# Editing a minibinder against an antiterminator Q protein

The starting design is a helical minibinder of 70 residues, modelled against an antiterminator Q family protein from Cardiobacterium.

Target sequence: MSDYLDIENLLLRYGRWVRSGDGRVGYPRCAAFAAAIPAVIPDDAVADMADSEGERVGRAMQALKSVNGEAHKALVVRFVYGVTDDTTAGRQFGMGSRGKVWRLRQQGYHWLSGYFCAAEIS

Starting design: SKLLRELLIKIIAAIVQSKDLKEAQKKIDKLEKEANKKIKDKKDKKLAKKIVKEAKTPEFFKDTWNRFFP

Binder helix 1 lies across target F33, Y81 and F93. Helix 3 covers target C30, A32 and F33, while helix 4 reaches from target P28 to the surface around V76 and Y81.

All structures and binding effects described here are computed predictions, with no laboratory measurement behind them. Each variant edits the template, meaning the best binder so far.

## 1. S1G, I51M and R67F

Binder S1 has no steady target contact, and I51 touches target A32 and F33. Binder R67 rests against target Y27, V76 and Y81, hydrogen bonding to Y81 and the G26 backbone. Would these edits be predicted to mature affinity?

Result: Yes, predicted affinity improves, and this variant becomes the template. Binder G1 stays free, M51 touches target F33, and F67 meets target V25, V76, V80 and Y81. A phenyl ring plausibly suits that nonpolar patch better than a charged group, though no single edit can be credited.

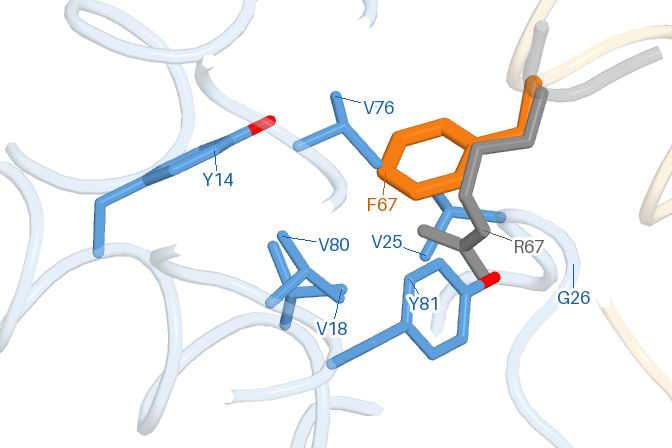
R67F near target V25, V76, V80 and Y81, with the old side chain gray, the new one orange and target residues blue. Dashes in these pictures mark polar contacts in a single prediction; a bond that most other predictions lack is treated as absent in the text.

## 2. I9L and V16F

In binder helix 1, I9 touches target V83 and F93, and V16 shares that same ring. With both edits, would you expect a stronger or weaker binder?

Result: Much weaker, by prediction. No reliable bound arrangement emerges. The bulkier residue 16 may crowd target F93, but there are no contacts to confirm this.

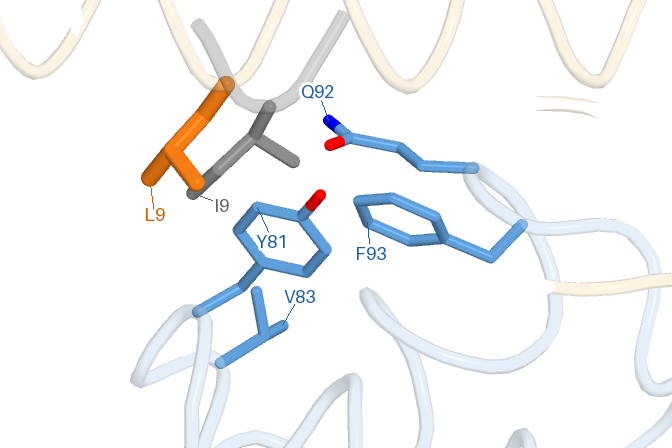
I9L with target Y81, V83, Q92 and F93.

## 3. M51E

Binder M51, in helix 3, leans on target F33. Does M51E weaken predicted binding?

Result: Yes, severely. The binder can no longer be placed with confidence. A likely reason is the cost of taking a carboxylate out of water to lie against an aromatic ring.

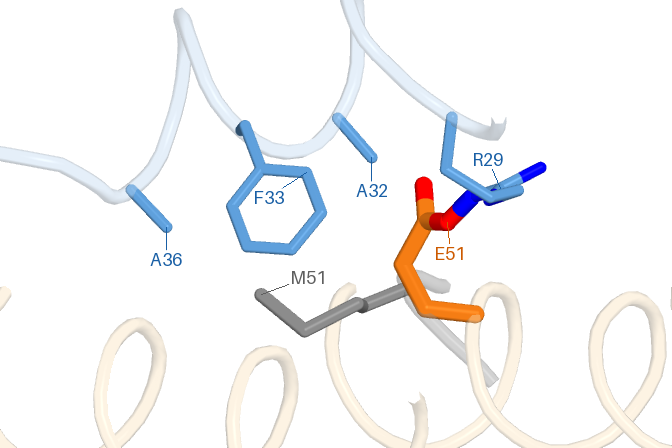
M51E with target R29, A32, F33 and A36.

## 4. I12V and F67A

Binder I12 touches target Y81 and F93, while binder F67 covers target V25, V76, V80 and Y81. Do these edits make a weaker binder in the model?

Result: Yes, it is predicted to be weaker. Binder V12 keeps both partners, but A67 only grazes target G26, K65 and H72. The vacated nonpolar patch seems the likelier cause, although the edits are not separated.

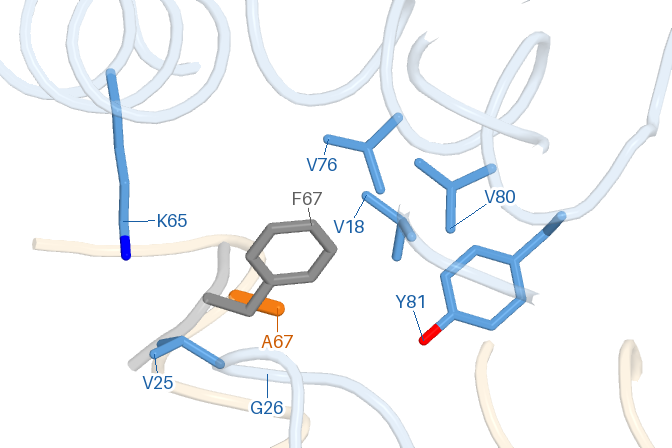
F67A with target V25, G26, K65, V76, V80 and Y81.

## 5. L8G and A13Q

In binder helix 1, L8 meets target F33, and A13 sits against target Q92 and F93. Do these edits reduce computed binding?

Result: Yes, it falls sharply, and the binder's position becomes uncertain. Glycine may loosen the helix, and glutamine may be too large for alanine's space. Either could be responsible.

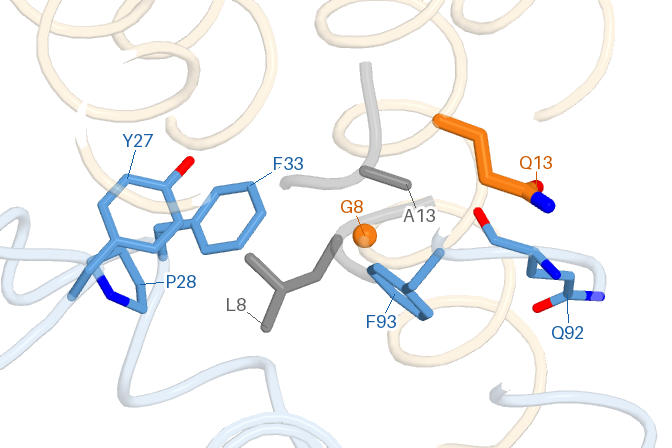
L8G and A13Q with target F33, Q92 and F93.

## 6. I9L, M51V and D63E

Binder I9 touches target V83 and F93, and M51 touches target F33. Binder D63, in helix 4, only brushes target V25 and G26. Would these edits count as affinity-maturing in the model?

Result: No, they erode predicted affinity. Binder E63 gains a salt bridge and a backbone hydrogen bond with target R29, and L9 touches target Y81 and V83. However, binder L9 and V16 lose target F93, V51 has no steady contact, and binder L47 leaves target A32. The lost packing may outweigh the polar gains.

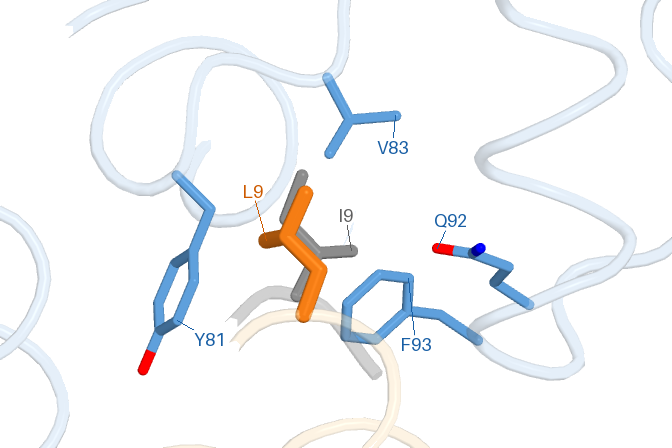
I9L beside target Y81, V83, Q92 and F93.

## 7. I9L

Here the only edit is at binder I9, which lies against target V83 and F93. Would you expect leucine to give a stronger or weaker binder?

Result: Weaker, the prediction says. Binder L9 keeps target V83, but both it and binder V16 lose target F93. Leucine matches isoleucine in size but branches farther from the backbone, which appears to fit this spot less well.

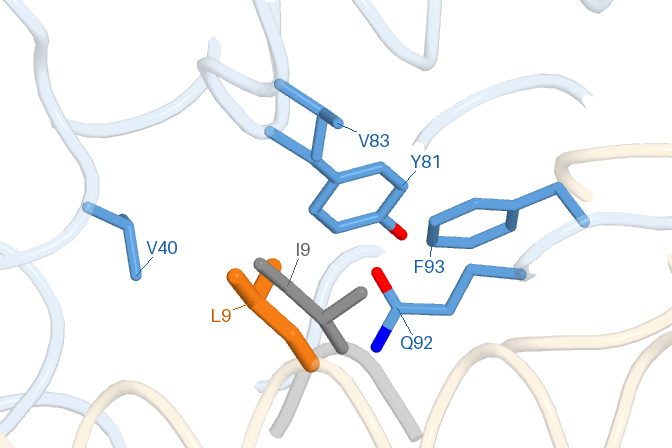
I9L with target V40, Y81, V83 and F93.

## 8. L8I and L47F

Binder L8 touches target F33, and binder L47, in helix 3, touches target A32. Do these edits weaken modelled binding?

Result: Yes, they do. Binder I8 meets target F33 and I37, while F47 trades target A32 for A36. Both remain nonpolar and engaged, so the contacts do not clearly explain the decline.

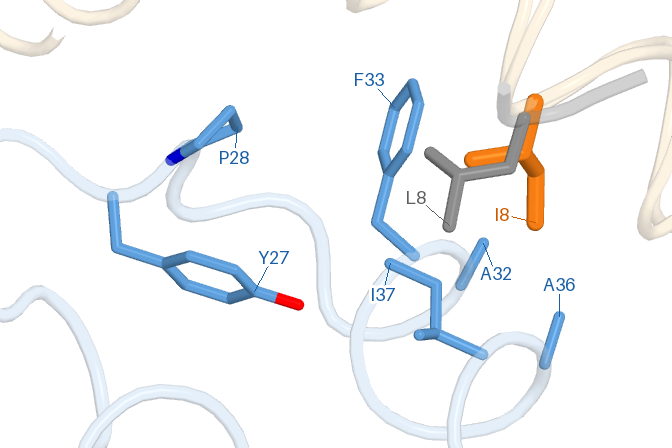
L8I with target A32, F33, A36 and I37.

## 9. D63R

Binder D63 makes only glancing contact with the target loop at V25 and G26. Is D63R predicted to make a weaker binder?

Result: No, a much stronger one in the model, and it becomes the template. Binder R63 lies against target P28, F67 gains target Y27 and P28, and binder Q17 gains target F93. Arginine's long side chain may help seat helix 4 against the loop. No salt bridge appears in this variant.

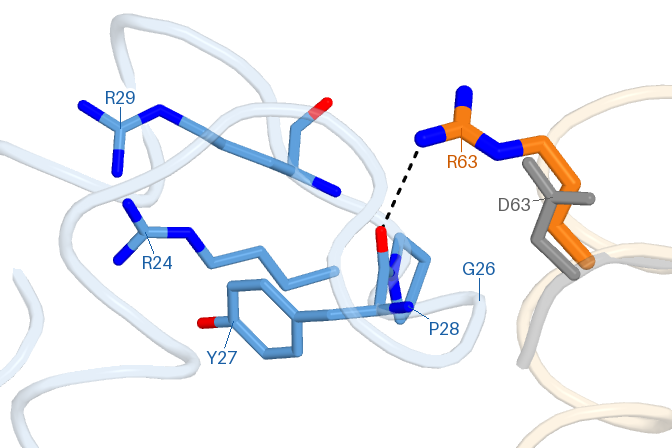
D63R with target R24, G26, Y27, P28 and R29.

## 10. L8A and Q17N

Binder L8 now touches target F33 and I37. Binder Q17 touches target F93 and hydrogen bonds to the backbone of target Q92. Does shortening both reduce predicted binding?

Result: No, it increases, and both edits join the template. Binder A8 keeps its partners, and N17 keeps only the hydrogen bond. Binder I11 and I12 reach target F33, and R63 forms a salt bridge with target D22. The smaller side chains may let helix 1 settle closer, though their separate shares are unknown.

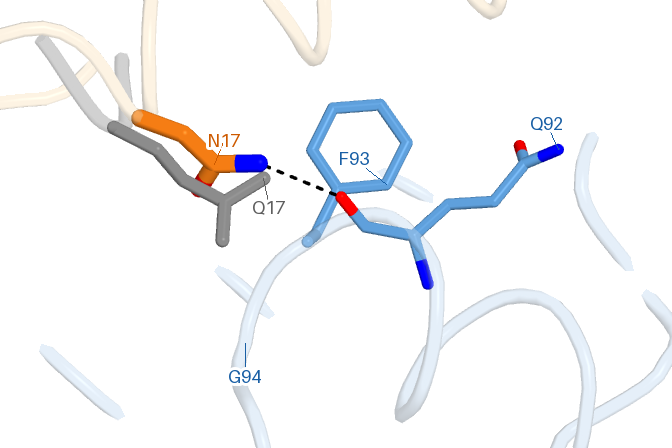
Q17N with target Q92, F93 and G94.

## 11. I9L, K45R and E54V

Binder I9 now contacts target Y81, V83 and F93. In binder helix 3, K45 has no steady partner and E54 touches target C30. Would these edits be expected to mature affinity?

Result: No, predicted affinity stays about flat, and the template is retained. Binder R45 remains free, and V54 keeps target C30. Binder L9 and V16 again lose target F93. The other edits or the newer template may cushion that loss, but the contacts do not show how.

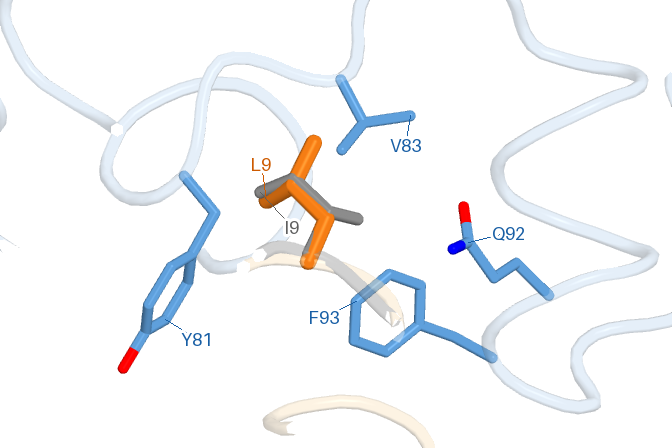
I9L near target Y81, V83, Q92 and F93.

## 12. R63I and F67M

Binder R63 engages target D22, P28 and the Y27 backbone. Binder F67 nestles among target V18, V25 through P28, V76, V80 and Y81. Would these edits give a stronger or weaker predicted binder?

Result: Far weaker in the model. Binder I63 touches target G26 and P28 without arginine's salt bridge or hydrogen bond, and M67 retains only target V76. Together, the edits probably loosen helix 4 from the target loop.

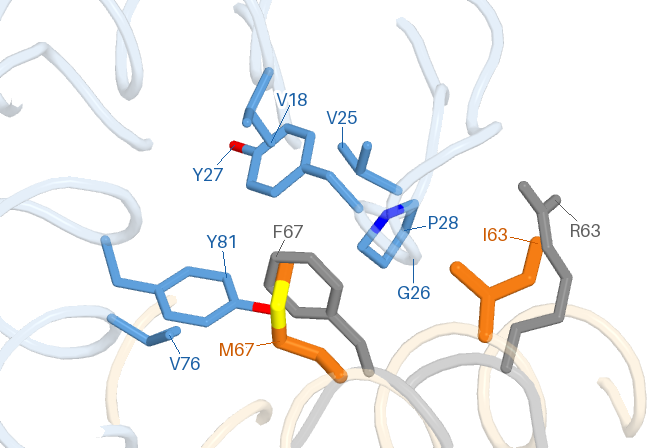
R63I and F67M with target V25, G26, Y27, P28, V76 and Y81.

## 13. P70G

P70, at the binder's C-terminus, rests against target K65. Does P70G weaken computed binding?

Result: No, it looks essentially unaffected, and the template keeps proline. Binder G70 makes a backbone hydrogen bond to target K65 as binder F69 loses one, apparently an even exchange.

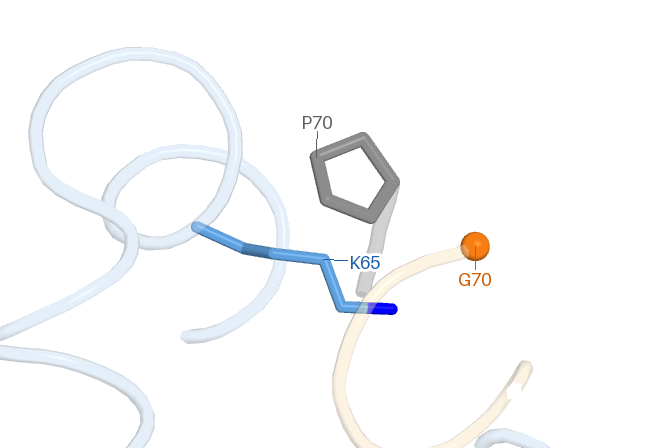
P70G with target K65.

## 14. M51A

Binder M51 now covers target A32 and F33. Does M51A make this a weaker binder by prediction?

Result: No, predicted binding is about unchanged, and the template keeps methionine. Binder A51 still touches target F33, although binder I12 and F60 lose it. Set beside M51E, this suggests that avoiding negative charge matters more here than length.

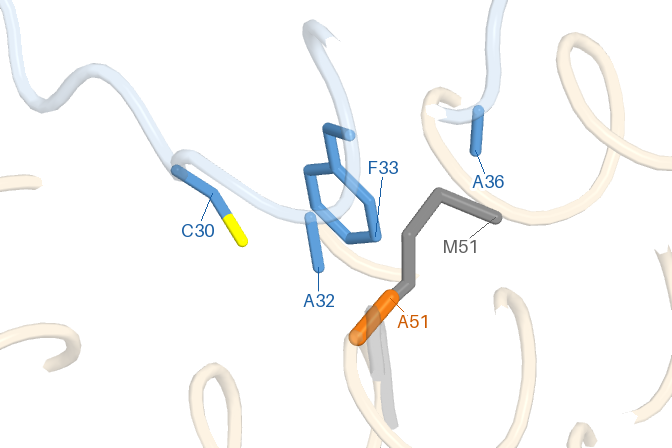
M51A with target C30, A32, F33 and A36.

## 15. L47H and A55N

In binder helix 3, L47 touches target A32, and A55 just reaches target F33. Do these edits reduce modelled binding?

Result: Yes, greatly, and no dependable complex is predicted. Both edits bring polar groups toward a nonpolar surface, and asparagine also favors helices less than alanine does. Either effect could contribute.

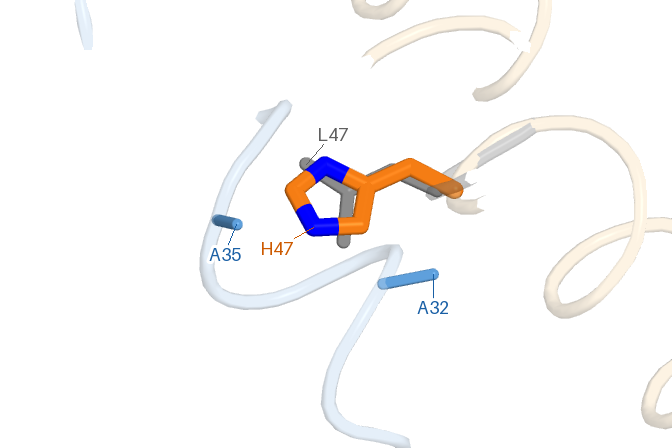
L47H with target A32 and A35.

## 16. N17G and F68Y

Binder N17 hydrogen bonds to the backbone of target Q92. Binder F68, in helix 4, sits among target K73, V76, V77, Y81 and F93. Would these edits mature predicted affinity?

Result: No, they erode it badly, leaving the binding arrangement unresolved. Glycine removes a hydrogen-bonding side chain, and tyrosine's hydroxyl may fit poorly in a largely nonpolar pocket. Neither edit is tested alone.

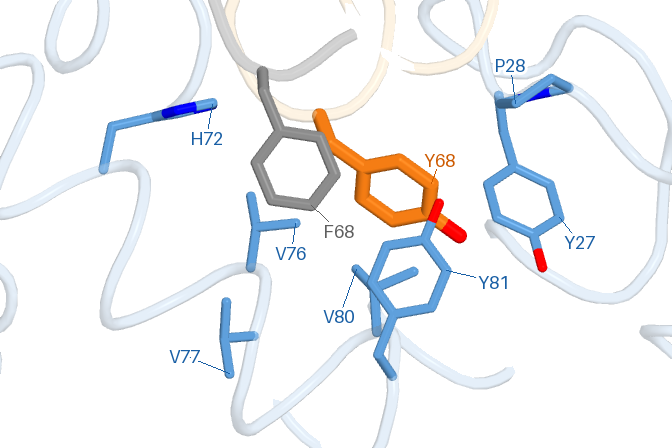
F68Y, with the variant laid onto the template's pose, near target H72, V76, V77, V80 and Y81.

## What this target wants from a binder

The best design is variant 10, carrying S1G, L8A, Q17N, I51M, D63R and R67F. It is predicted to bind far better than the start, with a confidently modelled interface.

Final design: GKLLRELAIKIIAAIVNSKDLKEAQKKIDKLEKEANKKIKDKKDKKLAKKMVKEAKTPEFFKRTWNFFFP

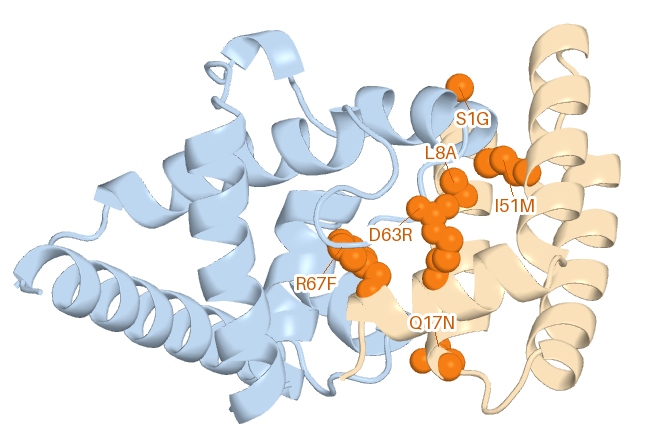
The whole final complex, with the target pale blue, the binder pale orange and side chains that differ from the start as orange spheres.

The predictions favor a mostly nonpolar interface with a few polar anchors. On binder helix 4, arginine at 63 is the one gain traced to a single edit, and it ultimately engages target D22, Y27 and P28. Phenylalanines at binder 67 and 68 cover the surface around target V76 and Y81. Every variant replacing either ring fares worse, though each also carries another edit.

On helix 1, the favored residues are I9, I12, A13 and V16 around target F93, with isoleucine preferred to leucine at 9. Binder A8 and N17 are favored as a pair. On helix 3, nonpolar residues at 47 and 51 suit target A32 and F33, and alanine suffices at 51.

The predictions argue against glutamate at binder 51. Less directly, combined edits warn against glycine in helix 1, extra bulk at 13 or 16, and polar groups at 47, 55 or 68.